The target is GM13728, a protein from Drosophila.

Target sequence: MFGLLRHLFKFQFLFVVAAVLGGIYHTEIRQFLRRQTDNYLDQAEQDASFPLEFQAADNVGTLFTPAELAKFNGEEEGRPLYLALLGSVFDVSRGIKHYGSGCSYNFFDYVYKGRVIGRFYDEKGALTTYHHKFLQLLEQARDAKRQVEELRARYPGCNIEWSEERGTRVWCTTTSGDGKERSWIGYPRKLYSRGNKSFQCACVPDAELDEIDAGGKVARGDAMLKPYDKCEPQARECFYKV

The starting binder is a 71-residue, three-helix miniprotein: MKDFDEFFDEKIEALKVLLNDDDFESKDDIKEIKQSFKQLMRLVKKNGIKLTNEQMQMVIQLEQDFKELLN

Folding the sequences together gives this model.
């Protein structure tokens, strides 16, 4: 009994530290903790493969104002490109290395430089109270995203294309979404998750069109399917602009 | 070394959470978030990275959100 409680405390500490990096993989840790309170079956894999060095480290690094950080935009030869993630500043100038032909598998080398003063760190480089709130909001968003991803077998993603002249094009094919071939094409519809004001395009089967178009359909839990405003109900593609 | 797709997805998710937070009401806050987004997209463009359909959809959603919140 005590050994299990020590492990949960240890994981909770590590979870807080790793959550600063944000990441889809730490939703699995939250799922594991949830199952500890309800049922200890089917534990999700924890992923801390890419932790950031931050608030627990001895070296705060350089403190940047937002204006100073904006100067590191990489627009001129020899000027470094810096990016911030949750207030931690990284030099990403070394770029990205590609592995494998036709693979989306990319790695880049980055160097921690410091912290940006703002909502995540104060003028002394210390954590703000907002930093803690944001980690909780990020966990909630990951849970909502996981629910949508569980629906992708039933409602595959659309192909999407954007241009300034034509706006956004979404369309369904037998391979739209994850690229695996299926026996049906489907029709583009908006998939909303609760706690998120934006939507993603999903391909839906013909049998569900009438329900969705009549006022929306609850897909699972808080997720909702709605029609695109200016698209024919049985069109395989839709164009829209903001 | 970090998988770029994981870094990109983490950064985009963080930006979406910031924009959905009611405590981010000022246009200066939203412009700061937009500047961070622009820096990410410069990295993508500079390295010739082809975004997945899902990643592109998230980028398009963020651009729409910035237009709405800054008008």
């Amino acid at each position: 009994m005590f050994g299990l409680l020590r492990h949960l405390f240890k994981f909770q500490f590590l979870f807080v530290v790793a959550a600063v990096l944000g990441g889809i993989y730490h939703t699995e840790i939250r799922q594991f903790l949830r199952r500890q309170t309800d049922n200890y079956l089917d534990q999700a894999e924890q992923d801390a493969s890419f932790p950031l060095e931050f608030q627990a480290a001895d070296n705060v690094g350089t403190l940047f104002t937002p204006a100073e950080l904006a100067k590191f935009n990489g627009e001129e030869e020899g000027r470094p490109l810096y990016l911030a993630l949750l207030g931690s500043v990284f030099d990403v100038s070394r770029g990205i290395k590609h592995y494998g032909s036709g693979c989306s598998y990319n790695f880049f080398d980055y160097v921690y430089k410091g912290r940006v003063i703002g909502r995540f760190y104060d003028e002394k480089g210390a954590l703000t109270t907002y930093h803690h709130k944001f980690l909780q909001l990020l966990e909630q968003a990951r849970d909502a995203k996981r629910q949508v991803e569980e629906l992708r077998a039933r409602y595959p993603g659309c192909n999407i294309e954007w241009s300034e002249e034509r706006g956004t094009r979404v369309w369904c094919t037998t391979t739209s979404g994850d690229g695996k071939e299926r026996s049906w094409i489907g029709y583009p519809r908006k998939l909303y998750s609760r706690g998120n004001k934006s939507f993603q395009c999903a391909c839906v089967p013909d049998a569900e069109l009438d329900e969705i178009d009549a006022g929306g359909k609850v897909a699972r839990g808080d997720a909702m399917l709605k029609p695109y405003d200016k698209c024919e109900p049985q069109a395989r593609e839709c164009f829209y602009k903001v | 070394m970090k998988d770029f797709d994981e870094f990109f997805d983490e950064k985009i998710e963080a930006l979406k959470v910031l924009l959905n937070d009611d405590d981010f009401e000022s246009k200066d806050d939203i412009k700061e978030i937009k500047q961070s987004f622009k820096q990410l997209m410069r990295l993508v463009k500079k390295n010739g990275i082809k975004l997945t359909n899902e990643q592109m959809q998230m980028v398009i959603q963020l651009e729409q959100d910035f237009k709405e919140l800054l008008n």

The site is broad. The binder's first helix lies along hydrophobic target residues including Phe108, Phe134 and Leu137, its second covers Leu81 and Leu83, and its third reaches Ile160 and Trp162.

All structures and outcomes here are computed, not measured. Each design modifies the template, meaning the best design so far.

## Aspartate 21 to asparagine

The binder's Asp21 pairs with target Lys133, hydrogen-bonds to Tyr130 and touches Leu137. Does asparagine improve recognition of the target?

Prediction: No, recognition is about the same. Asn21 hydrogen-bonds to Lys133 and keeps Leu137 but loses Tyr130. The binder also shifts, so new packing elsewhere may offset the lost salt bridge.

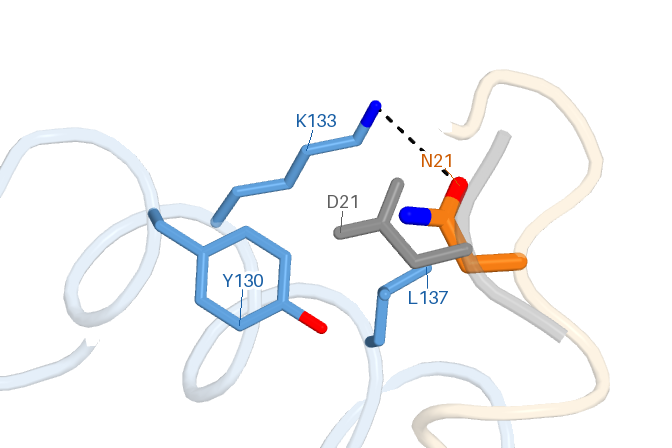
Aspartate 21 (gray) to asparagine (orange), with target Tyr130, Lys133 and Leu137 in blue. Throughout, dashed lines are the polar contacts of just the one model drawn; some don't hold up in repeat predictions, and the text doesn't count them.

## Glutamate 54 to serine

The binder's Glu54 only grazes target Gln200. Is serine expected to increase affinity?

Prediction: No change is expected. Ser54 makes no lasting contact, and there was probably little to lose.

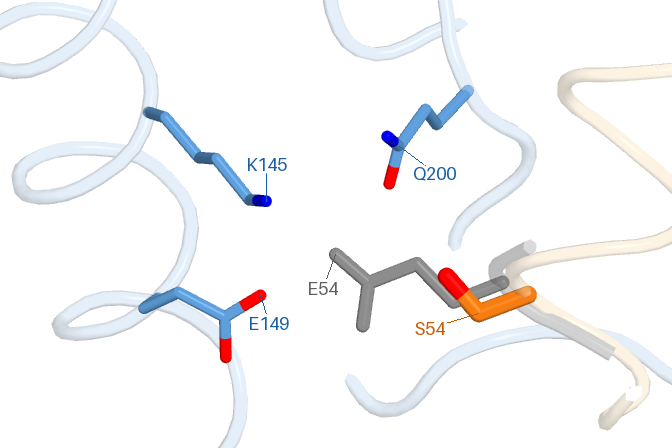
Glutamate 54 to serine, with target Lys145, Glu149 and Gln200.

## Glutamate 63 to valine

The binder's Glu63 has no regular partner on the target. Would valine tighten or loosen the grip?

Prediction: Neither, likely. Val63 meets target Val242, but this small hydrophobic contact seems to add little.

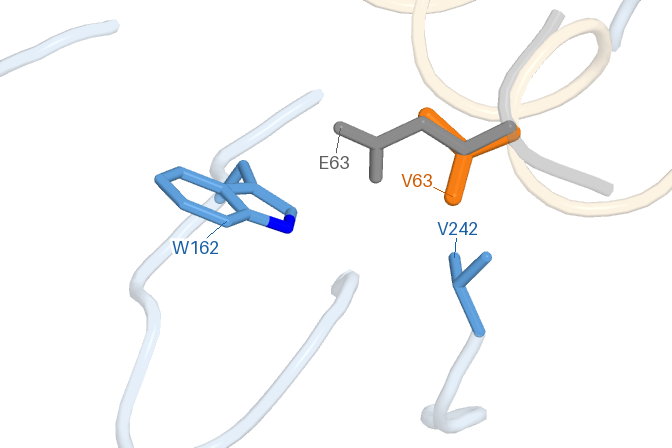
Glutamate 63 to valine, with target Trp162 and Val242.

## Aspartate 29 to glutamine

The binder's Asp29 forms a salt bridge with target Arg119. Is glutamine likely to reinforce the interaction?

Prediction: No, it is likely left as is. Neutral Gln29 only brushes Arg119, suggesting that the bridge is dispensable.

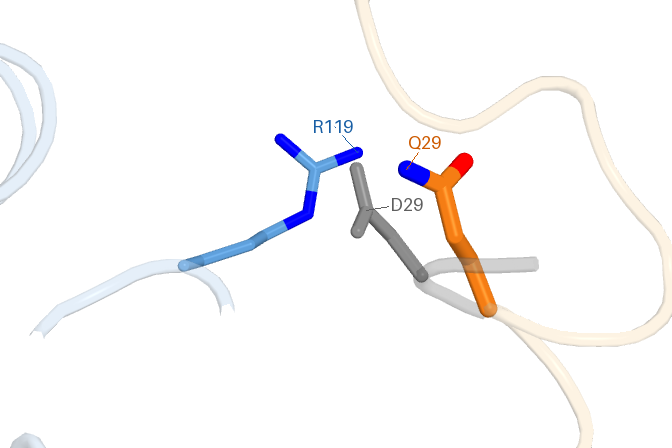
Aspartate 29 to glutamine, with target Arg119.

## Phenylalanine 4 to leucine

Early in the binder's first helix, Phe4 rests against target Ile96, Asn106 and Phe108. Does leucine improve recognition?

Prediction: No, recognition worsens, and the template keeps phenylalanine. Leu4 retains the packing and backbone hydrogen bond with Asn106, but loses Ile96 and Phe108 as the binder shifts. Leucine is hydrophobic too, so the ring's size and flat shape probably matter for spanning this patch.

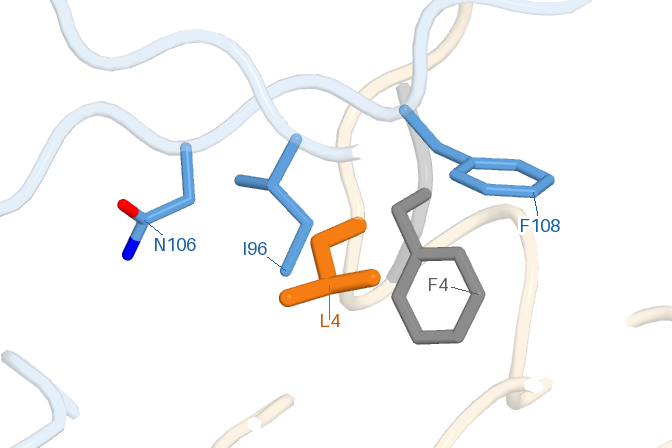
Phenylalanine 4 to leucine, the old binder overlaid on the new pose, with target Ile96, Asn106 and Phe108.

## Asparagine 53 to tyrosine

The binder's Asn53 hydrogen-bonds to target Asn159 and touches Ile160. Should tyrosine increase affinity?

Prediction: No change is expected. Tyr53 packs more widely and bonds to the target backbone at Cys158 and Cys201. However, binder Ile60 loses target Trp162, which may cancel any gain.

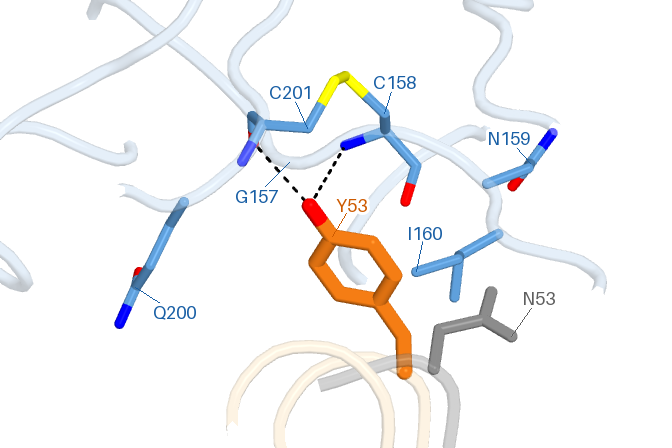
Asparagine 53 to tyrosine, with target Cys158, Asn159, Ile160 and Cys201.

## Glutamine 64 to arginine

The binder's Gln64 leans on target Val242. Would arginine tighten or loosen the grip?

Prediction: Probably neither. The longer Arg64 keeps Val242 and reaches target Phe199, apparently to little benefit.

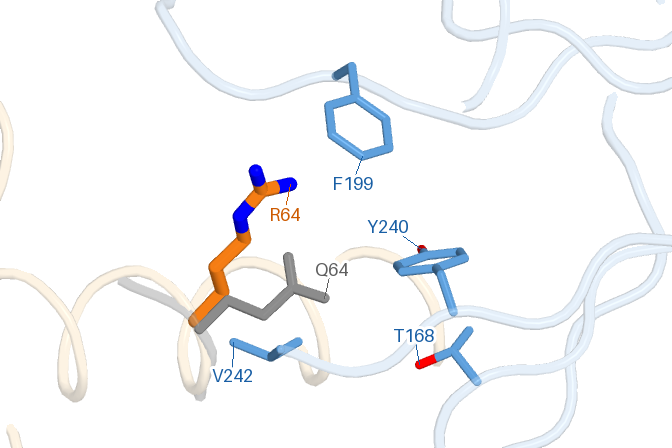
Glutamine 64 to arginine, with target Phe199 and Val242.

## Glutamate 6 to lysine, aspartate 29 to glutamate

The binder's Glu6 sits near target Asp47, another negative charge, while its Asp29 pairs with target Arg119. Are lysine at 6 and glutamate at 29 likely to reinforce the interaction?

Prediction: Yes, it is likely reinforced, and this design becomes the template. Lys6 forms a salt bridge with target Glu45 and touches Pro51, while Glu29 keeps the Arg119 bridge. Relief of charge repulsion is a plausible reason, though neither change can be credited alone.

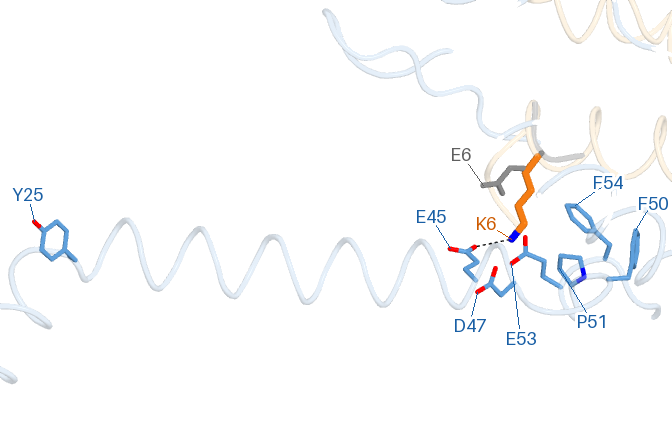
Glutamate 6 to lysine, with target Glu45, Asp47 and Pro51.

## Arginine 42 to tyrosine, glutamate 54 to leucine

The binder's Arg42 hydrogen-bonds to the target backbone at Asn73 and Gly74 and touches Glu75. Its Glu54 has no stable contact. Do tyrosine at 42 and leucine at 54 improve recognition?

Prediction: No, recognition is essentially unaffected. Tyr42 settles against target Leu81, and Leu54 skims Arg152 and Gln200. Hydrophobic packing may roughly replace the lost hydrogen bonds.

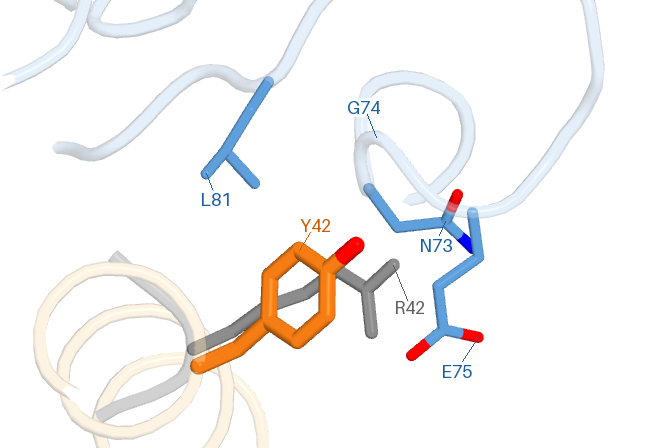
Arginine 42 to tyrosine, with target Asn73, Gly74, Glu75 and Leu81.

## Lysine 31 to leucine

Lys31, in the binder's second helix, does not engage the target. Is leucine expected to raise affinity?

Prediction: No change is expected. Leu31 finds no partner either, probably because it lies outside the interface.

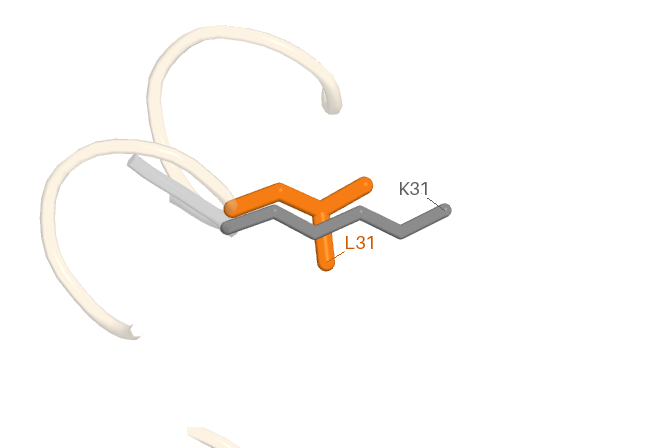
Lysine 31 to leucine, with no target residue near enough to draw.

## Arginine 42 to glutamine

The template's Arg42 still contacts the target loop from Asn73 to Glu75. Would glutamine tighten or loosen the grip?

Prediction: Neither, likely. Gln42 touches target Leu81 instead, while binder Lys46 picks up the backbone of target Gly74, perhaps compensating.

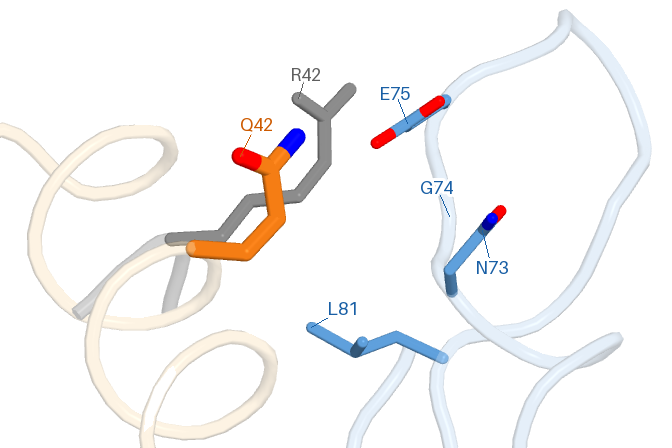
Arginine 42 to glutamine, with target Asn73, Gly74, Glu75 and Leu81.

## Lysine 6 to valine, lysine 67 to glutamate

The binder's Lys6 contacts target Glu45 and Pro51, and its Lys67 bonds to the backbone of target Val242. Are valine at 6 and glutamate at 67 likely to reinforce the interaction?

Prediction: No, it likely stays as it is. Val6 loses both partners, and Glu67 hardly reaches Val242. This suggests that the Glu45 salt bridge is not essential to the earlier gain.

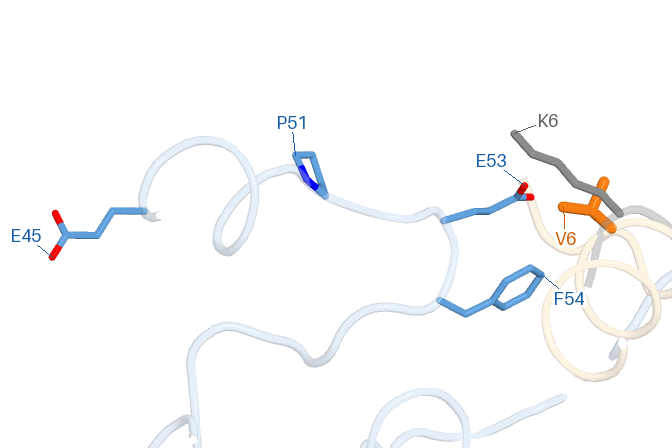
Lysine 6 to valine, with target Glu45 and Pro51.

## Lysine 6 to arginine, aspartate 23 to glutamate

The template's Lys6 pairs with target Glu45, and its loop residue Asp23 makes a backbone hydrogen bond to target Arg119. Do arginine at 6 and glutamate at 23 improve recognition?

Prediction: No, recognition holds level. Arg6 has no lasting contact, while Glu23 keeps the backbone bond and pairs with target Lys133. The salt bridges may trade evenly, or simply matter little.

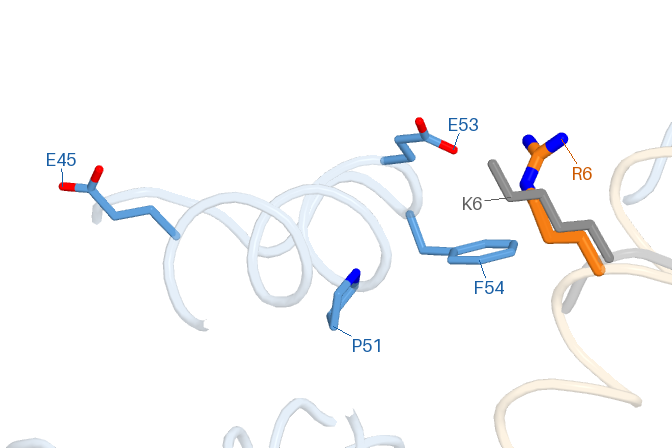
Lysine 6 to arginine, with target Glu45 and Pro51.

## Aspartate 21 to methionine

In this template, Asp21 pairs with target Arg119 and Lys133, bonds to Tyr130 and touches Leu137. Is methionine expected to increase affinity?

Prediction: No change is expected. The binder shifts, and Met21 lies against target Tyr130, Lys133, Phe134 and Leu137. This partly charged, partly hydrophobic surface seems to accept packing in place of polar bonds.

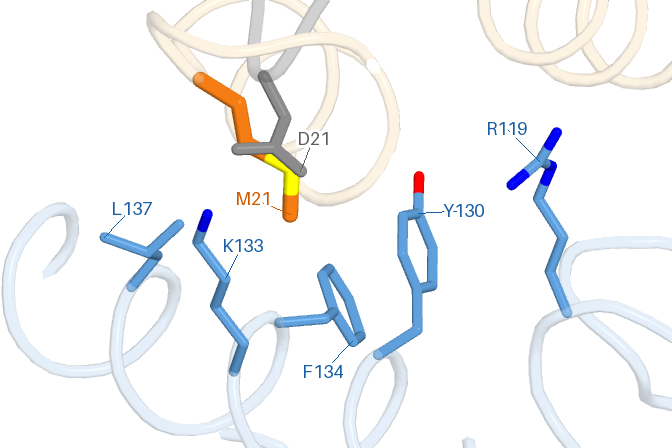
Aspartate 21 to methionine, with target Arg119, Tyr130, Lys133, Phe134 and Leu137.

## Aspartate 3 to glutamate

Just before the binder's first helix, Asp3 touches target Tyr105. Would glutamate tighten or loosen the grip?

Prediction: Probably neither. Glu3 moves to target Phe108 and Tyr110, hydrogen-bonding to the latter, in what looks like an even exchange.

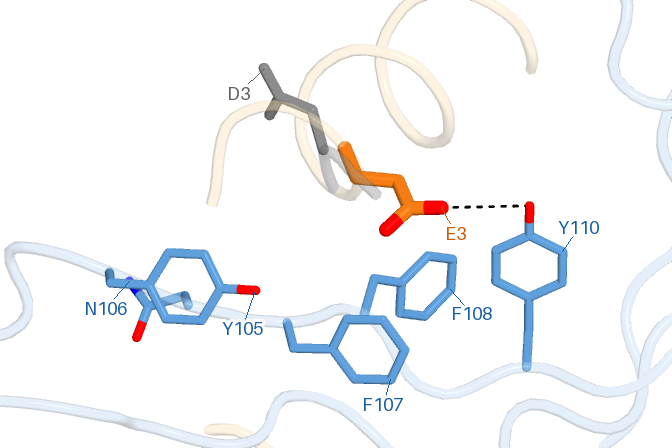
Aspartate 3 to glutamate, with target Tyr105, Phe108 and Tyr110.

## Glutamine 61 to asparagine

In the binder's third helix, Gln61 touches target Ser198 and hydrogen-bonds to the backbone of Phe199. Is asparagine likely to reinforce the interaction?

Prediction: Yes, it is likely reinforced, and this design becomes the template. Asn61 keeps the same contacts, so they alone do not explain the gain. Nearby, binder Gln57 gains packing against target Phe199 and a hydrogen bond to Tyr240. The shorter amide may let the helix seat better.

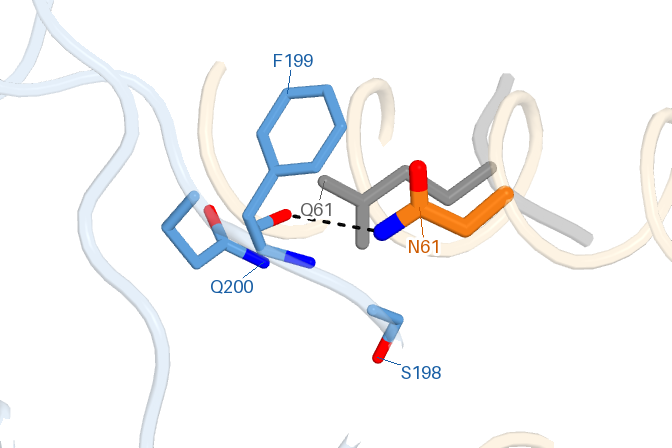
Glutamine 61 to asparagine, with target Ser198, Phe199 and Gln200.

## What this target wants

The best design combines glutamate 6 to lysine, aspartate 29 to glutamate and glutamine 61 to asparagine. It is predicted to be far better than the start, with a confidently modelled interface.

Final sequence: MKDFDKFFDEKIEALKVLLNDDDFESKDEIKEIKQSFKQLMRLVKKNGIKLTNEQMQMVINLEQDFKELLN

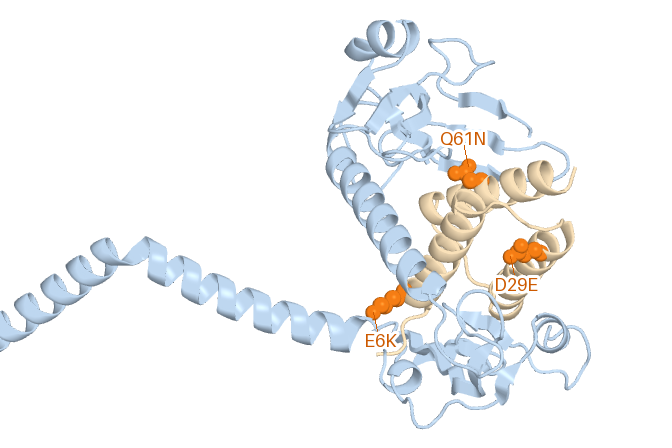
The final complex, with the target pale blue, the binder pale orange and the changed side chains as orange spheres.

The predictions favor a hydrophobic face across all three binder helices. Phe4 and Phe7 cover the patch around target Phe108, and Ala14, Val17 and Leu18 meet target Phe134. The binder's Leu43 sits on target Leu81 and Leu83, while its Met56 and Ile60 reach target Ile160 and Trp162. Of these binder positions only 4 is varied, and it prefers the aromatic ring to leucine.

Around that face, the predictions favor a short amide at binder position 61, facing the backbone of target Phe199, and lysine at 6 together with glutamate at 29. Avoiding a negative charge at 6 may matter more than forming a salt bridge there. Binder positions 21, 42 and 54 tolerate quite different side chains. Avoid shrinking Phe4, and do not count on extra contacts at 53, 63 or 64 to raise predicted affinity.